# Fitting a minibinder to a STAS/SEC14 domain protein

How can a small helical protein cover a patch of aromatic and aliphatic side chains while accommodating the acidic and basic groups around it? That is the problem posed by this site on a STAS/SEC14 domain-containing protein from Sandaracinus amylolyticus. None of these binders has been made or assayed, so all structures and binding effects are predictions.

Target sequence: MKLPRRISRYDAENDLLFVDATGIKASTIEMVDAIFDELDALAEKYPGRYAMICWKDVEIGSPAVAAHYGARAAKWNARLAGAVRYAANDPVLRSYIRTEALKHQKSGMRSNLFETYEEALQAVREMRDARKRA

Starting binder, 72 residues: MRRELTDERIEEAEREFGPEEALRLIFEEAERRGIPLDEAKRKVLKIIRDFISMGIPPSANAILDYLEEQRR

Predicted starting complex, target first:
């Protein structure tokens, strides 16, 4: 099966893999495989990069499909230096981020999920800087 | 379920009453499906965190479907 469009690219300006998952309806195992076949191919071509993923209007099918998605994502993430995601107006994720931000302000927990592209990009920059100093 | 919780309903609740009320719609739908409200809050939030950590984008229906799977 083939995706209706290409969803990922190498961003040379920021030296990262950008994934635009906007509107993806991962309703079947075949669709999940198509998604990650593309992402894996890009990560193989540009190994060891950070990835930044837009999670706008993304839907996952049944629990079995979600489990498969998670398994493929774990393998994909292992090829990366790290990954960040942004919600881009998804109301569930936006509400979760805003509610959890009040709790995490006291706990100091780190998150790789952000509301905006700009916040996610800044997080990649900070992770890179922290790595250089370690 | 007789009515499906939609992103439009969640967005309306967020706009009118704020993000805590928007999440409460998901907790209440879980309660309608038979899970005590305190347990529903805990489990729904855990599923959202788990999905994010596994790289699975959470949606209201995916969260609720996953919760139903766990009850078996």
């Amino acid at each position: 099966m083939k995706l209706p469009r290409r969803i990922s690219r190498y961003d040379a300006e920021n030296d990262l893999l950008f994934v635009d998952a906007t509107g993806i309806k991962a309703s079947t195992i075949e669709m999940v495989d198509a998604i990650f076949d593309e992402l894996d191919a890009l990560a193989e071509k540009y190994p060891g990069r950070y990835a930044m993923i837009c999670w706008k209007d993304v839907e996952i099918g049944s629990p079995a499909v979600a489990a498969h998605y998670g398994a493929r994502a774990a393998k994909w993430n292992a090829r990366l230096a790290g990954a960040v995601r942004y919600a881009a107006n998804d109301p569930v994720l936006r509400s979760y981020i805003r509610t959890e931000a009040l709790k995490h302000q006291k706990s100091g927990m780190r998150s790789n999920l952000f509301e905006t592209y700009e916040e996610a990009l800044q997080a990649v920059r900070e992770m890179r800087d922290a790595r250089k100093r370690a | 379920m007789r009515r499906e919780l939609t992103d439009e309903r969640i967005e309306e609740a967020e706009r009118e009453f704020g993000p805590e009320e928007a999440l409460r719609l998901i907790f209440e739908e879980a309660e309608r499906r038979g899970i005590p409200l305190d347990e529903a809050k805990r489990k729904v939030l855990k599923i959202i965190r788990d999905f994010i950590s596994m790289g699975i984008p959470p949606s209201a229906n995916a969260i609720l479907d996953y919760l139903e799977e766990q009850r078996r």

In the starting model, binder helices 1 to 3 meet the target helix that carries P91, V92, S95 and Y96. The binder loop after helix 3 lies against target W55, V58, I60 and Y69, and helix 4 reaches target P63. Each step alters the parent sequence, meaning the best design so far, and is judged against it.

## The edges of the interface

What does P19Y do in the loop between binder helices 1 and 2?

It is predicted to impair binding. The proline rests against target S95 and R98, whereas the tyrosine variant cannot be placed reliably on the target. Proline restricts the backbone and may help shape this turn. The parent sequence keeps P19.

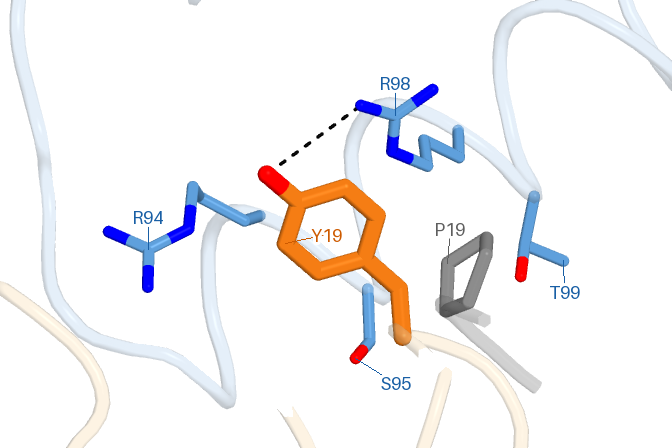
P19Y near target R94, S95, R98 and T99, with the old side chain in gray, the new one in orange and target residues in blue. Throughout, dashed lines are the polar contacts of just the one model drawn; only those that persist from model to model count as bonds in the text.

How does the binder fare with Y66E, in helix 4?

It is predicted to bind much more tightly, and Y66E is carried forward. Both side chains only graze target P63. Elsewhere, binder P19 trades packing against target S95 for a backbone hydrogen bond, and binder E14 loses its salt bridge to target R98. These contacts do not explain so large a gain.

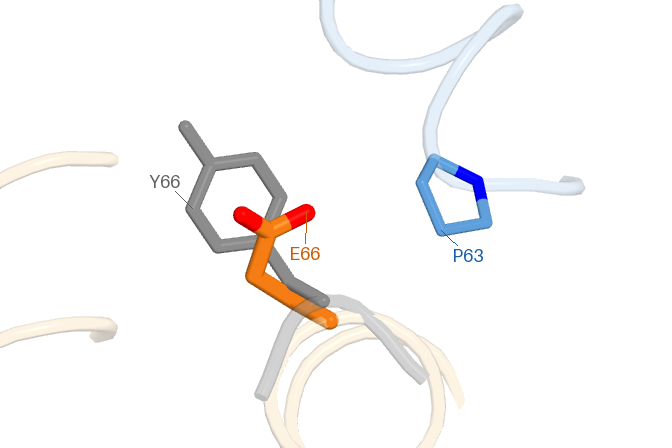
Y66E beside target P63.

What follows from D7N, which turns an acid into an amide in helix 1?

The modelled interface improves, and D7N joins the parent sequence. The aspartate sits near another negative charge, target D57. Asparagine instead hydrogen-bonds to D57 and touches target P91. The likely benefit is that a side chain of similar size removes repulsion and supplies a hydrogen-bond donor.

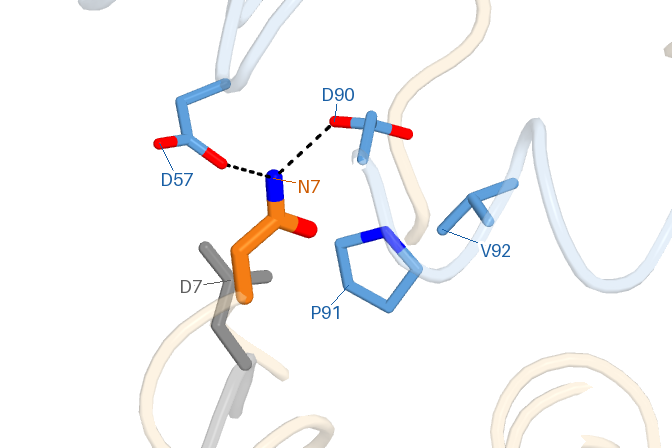
D7N with target D57, D90, P91 and V92.

## Helices 2 and 3 at target S95 and Y96

What is the effect of L23A, in helix 2?

The result is a large predicted loss, so L23 stays. Leucine lies against target S95 and T99 and makes a backbone hydrogen bond to S95, while alanine holds no consistent contact. Binder E20 also loses its backbone bond to S95, and binder A22 leaves target P91. The leucine may therefore seat this whole stretch.

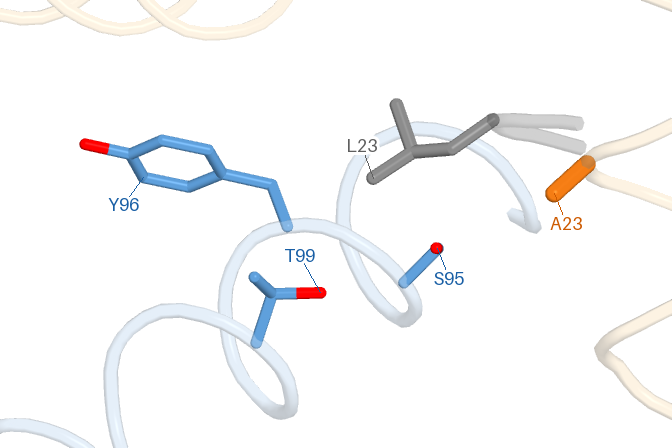
L23A with target S95, Y96 and T99.

What if L23A comes with I48V in helix 3 and E69D in helix 4?

This variant is predicted to bind far more weakly and is set aside. In the parent sequence, L23 meets target S95 and T99, I48 meets target Y96, and E69 meets target P63. With all three shortened, no dependable binding arrangement emerges. L23A is damaging by itself, so the effects of the other changes remain unknown.

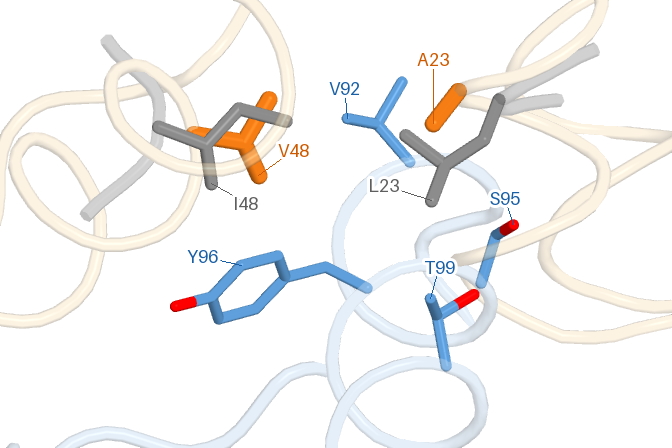
L23A and I48V, laid onto the earlier design's pose, with target V92, S95, Y96 and T99.

How does the interface respond to I52F, in helix 3?

The modelled interface deteriorates sharply, and I52 is retained. Isoleucine nestles among target W55, Y96 and L113, but the phenylalanine variant finds no convincing placement. Both residues are hydrophobic, which suggests a problem of shape: a broad, rigid ring may not fit where a branched chain does.

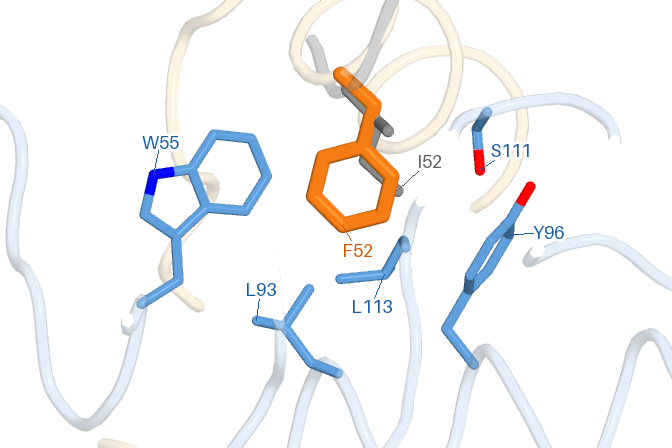
I52F, laid onto the earlier design's pose, with target W55, L93, Y96 and L113.

## Helix 1 and the flanks of helix 3

What comes of I10L, an exchange of isomers in helix 1?

It is predicted to improve binding and enters the parent sequence. Either residue contacts target P91. The differences appear elsewhere: binder E11 gains a salt bridge to target K56, binder P19 meets target R98, and binder S59 hydrogen-bonds to target E59. Moving the side chain's branch point may let the binder settle differently.

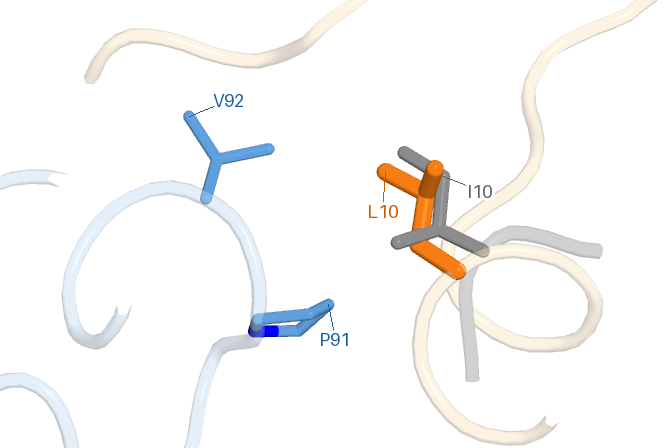
I10L with target P91 and V92.

What happens when E21G in helix 2 accompanies R49E and F51W in helix 3?

Together they give a predicted gain, and all three are kept. Binder W51 rests on target A66, which phenylalanine hardly reaches. R49E removes a positive charge near target K103 but gives up most contact with target Y96. Binder position 21 only skims target S95 either way.

Among other shifts, binder E14 regains its salt bridge to target R98 and binder S59 bonds to the backbone of target I60, while binder E11 loses its bridge to target K56. Added packing and reduced repulsion are both plausible causes, but no single change can take the credit.

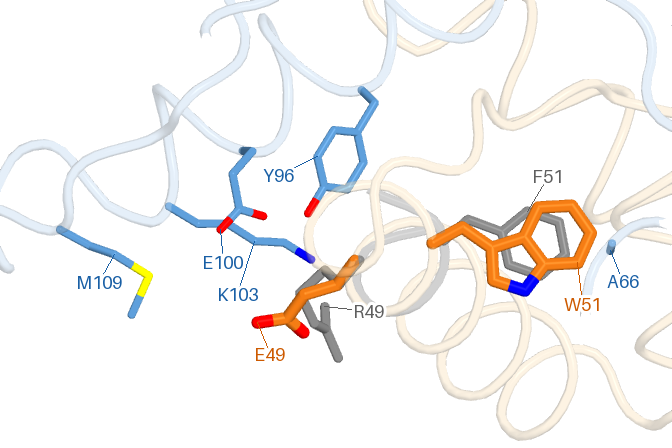
R49E and F51W with target A66, Y96, E100 and K103.

What does E11I do in helix 1?

Predicted binding is essentially unchanged, so E11 remains. Isoleucine keeps the contact with target P91 and removes a negative charge near target D57. Relieving that repulsion might seem useful, but it appears to matter little here, or is offset by some other cost.

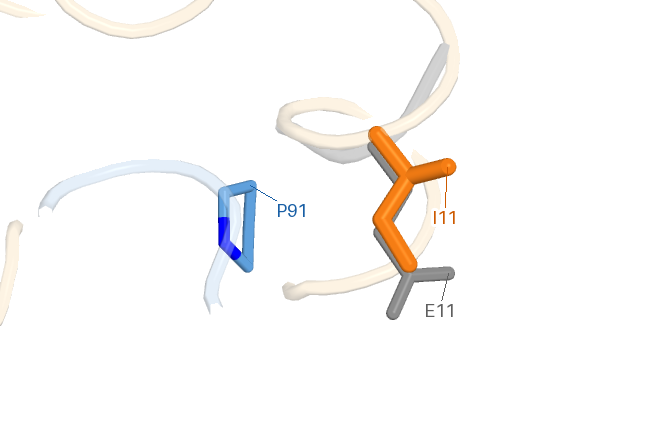
E11I beside target P91.

## The binder's loops and adjoining helices

How do the loop changes E20T, I56V and P57M work out together?

They are predicted to impair binding severely, and none is adopted. At binder position 56, valine keeps target I60 and adds A66 but loses Y69 and G70. At binder position 57, methionine exchanges target I60 and Y69 for D90 and L93. Binder T20 engages target S95, R98 and T99 more than glutamate does. Uncovering Y69 or losing proline's rigidity could be responsible, though the changes cannot be separated.

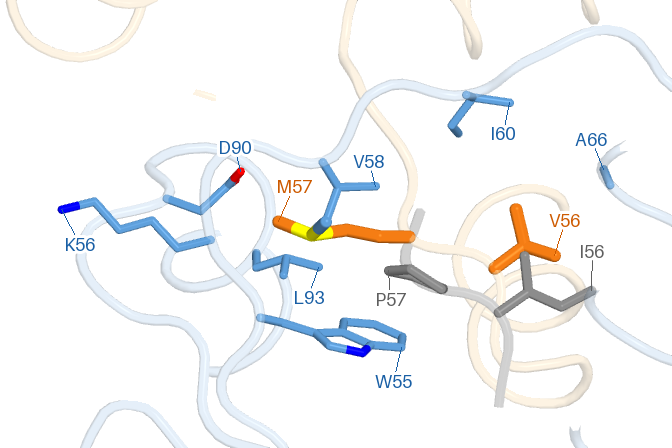
P57M and I56V with target W55, V58, I60, A66, D90 and L93.

What is the consequence of W51I, in helix 3?

The binder is predicted to bind much more weakly, so W51 stays. Isoleucine loses tryptophan's contact with target A66, and neighbouring binder I52 parts from target L113. A new salt bridge between binder E49 and target R110 does not compensate. Position 51 seems to need the reach of a large ring.

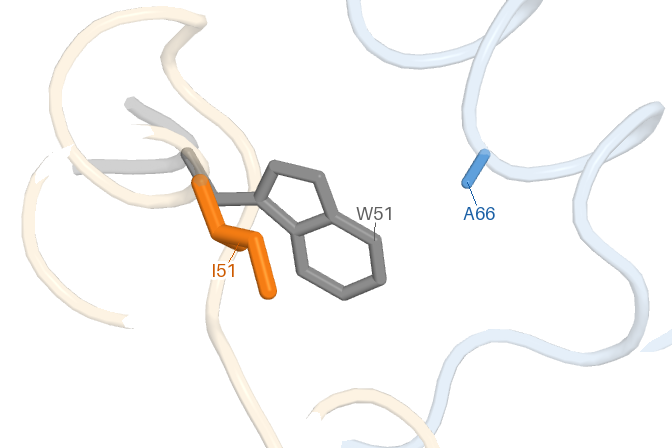
W51I beside target A66.

How does L23H, in helix 2, compare with the parent sequence?

It brings a large predicted loss and is dropped. Histidine touches target S95 and Y96 and hydrogen-bonds to the backbone of target V92. However, leucine's backbone bond to S95 disappears, as do the contacts of binder A22 with V92 and binder L45 with Y96. The polar ring may form its bond at the expense of the surrounding fit.

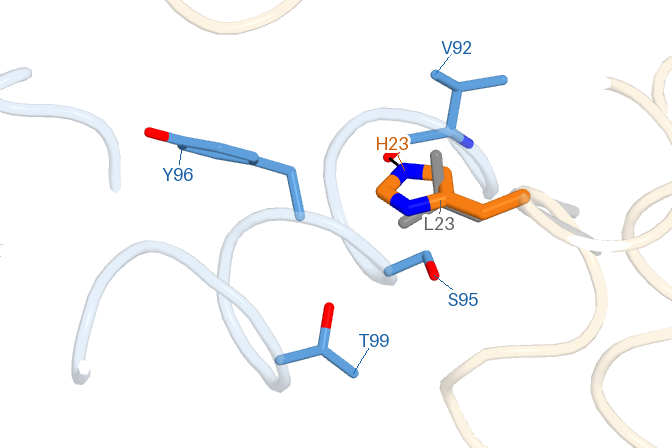
L23H with target V92, S95, Y96 and T99.

What results from L45V, in helix 3?

The modelled interface is about as good as before, and L45 is kept. Leucine contacts target Y96, whereas valine contacts target E100. Meanwhile binder E49 settles against Y96 and hydrogen-bonds to it and to target H104, which may make up for the lost leucine contact.

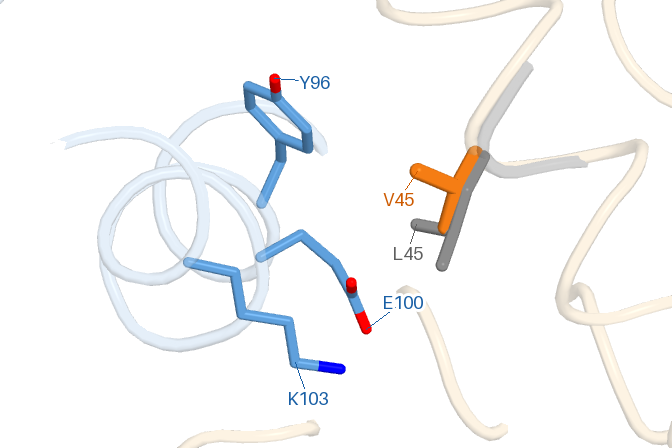
L45V with target Y96, E100 and K103.

What does P57Y do in the loop after helix 3?

The modelled interface deteriorates greatly, so P57 remains. Tyrosine keeps target W55, V58 and I60, adds L93 and hydrogen-bonds to D90, but loses target Y69. Binder I52 and P58 both come away from W55. As the variant containing P57M also suggests, a compact proline may hold the loop in a shape that suits this surface.

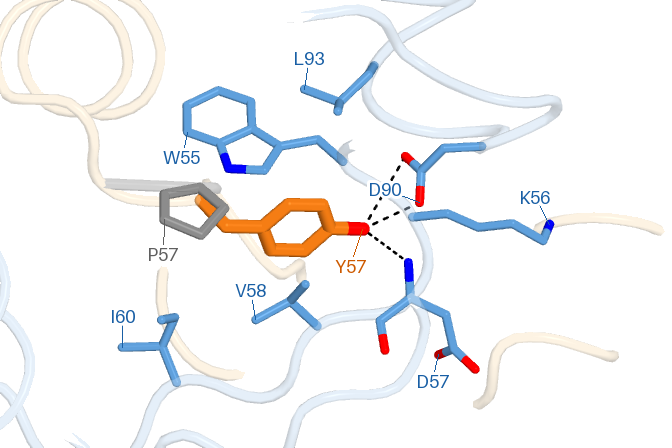
P57Y with target W55, V58, I60, D90 and L93.

And M54I, near the end of helix 3?

Predicted binding stays about level, and the parent sequence keeps M54. Methionine only brushes target G70 and A73, and isoleucine is similarly marginal against those residues and target A74 and N77. Neither is closely engaged, which probably explains the tolerance.

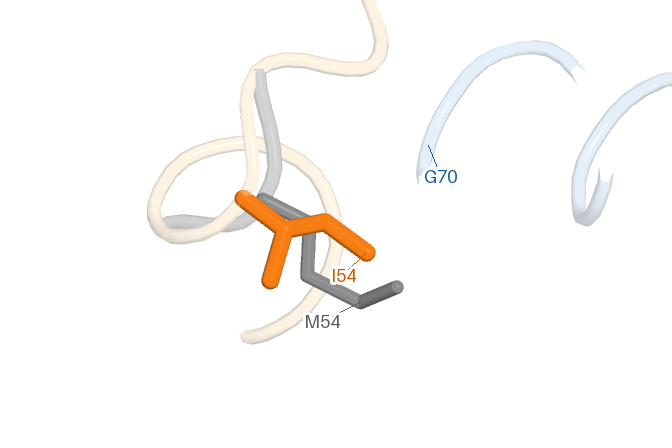
M54I beside target G70.

## Helix 4 and the central contacts

What is the combined effect of A22V in helix 2, I52F in helix 3 and E69L in helix 4?

The combination is predicted to bind far more weakly and is discarded. Binder V22 keeps target P91 and V92 and adds S95, and binder L69 meets target P63 as glutamate does. Binder F52 retains target W55 and L113 but loses Y96. I52F is the leading suspect, given its effect alone in an earlier parent sequence, although the others may contribute.

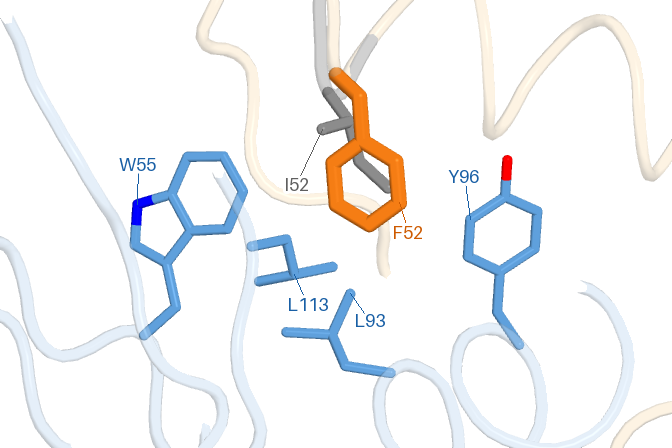
I52F with target W55, L93, Y96 and L113.

How does E69P play out in helix 4?

It is predicted to impair binding, so E69 stays. Glutamate leans on target P63, while proline makes no lasting target contact. Proline also lacks the backbone amide hydrogen used in helical bonding, so it may disturb the end of this helix.

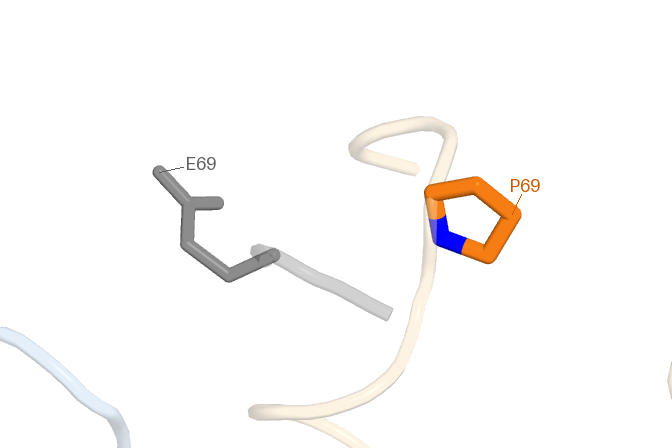
E69P, with the old binder laid onto the new pose and no target residue close enough to be drawn.

What happens with L23K, in helix 2?

The outcome is a predicted loss, and L23 is retained. Lysine preserves the backbone bond to target S95, hydrogen-bonds to target T99 and forms a salt bridge with target E100. Yet it gives up leucine's packing against S95, and binder A22 leaves target P91 and V92. Its long hydrocarbon stem may partly imitate leucine, which would fit a milder loss than with alanine or histidine.

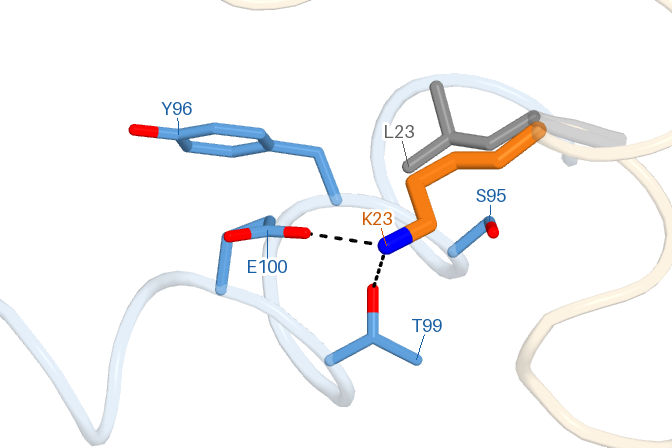
L23K with target S95, Y96, T99 and E100.

## The whole interface

The best design carries D7N, I10L, E21G, R49E, F51W and Y66E. It is predicted to bind much more tightly than the starting binder, and its interface is modelled with confidence.

Its sequence is: MRRELTNERLEEAEREFGPEGALRLIFEEAERRGIPLDEAKRKVLKIIEDWISMGIPPSANAILDELEEQRR

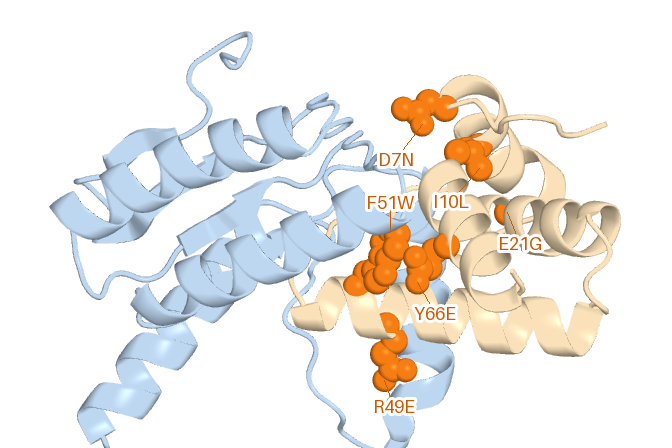
The whole final complex, with the target in pale blue, the binder in pale orange and side chains that differ from the start as orange spheres.

What does this target want from a binder? The predictions favor closely fitted nonpolar side chains: leucine at binder position 23 against target S95, isoleucine at 52 among target W55, Y96 and L113, and proline at 57 against target W55, V58, I60 and Y69. They also favor tryptophan over isoleucine at binder position 51, reaching target A66, and leucine at 10 beside target P91.

Around the binder's edge, they favor a neutral amide at position 7, proline at 19 and glutamate at 66, although contacts do not explain that last preference. Binder E14 pairs with target R94 and R98 in the model but is never varied. Binder positions 11, 45 and 54 tolerate the substitutions tried.

The predictions argue against a small or polar residue at binder position 23, an aromatic ring at 52 or 57, and proline at 69. A new hydrogen bond or salt bridge is not enough to expect tighter binding when the packing around it is lost.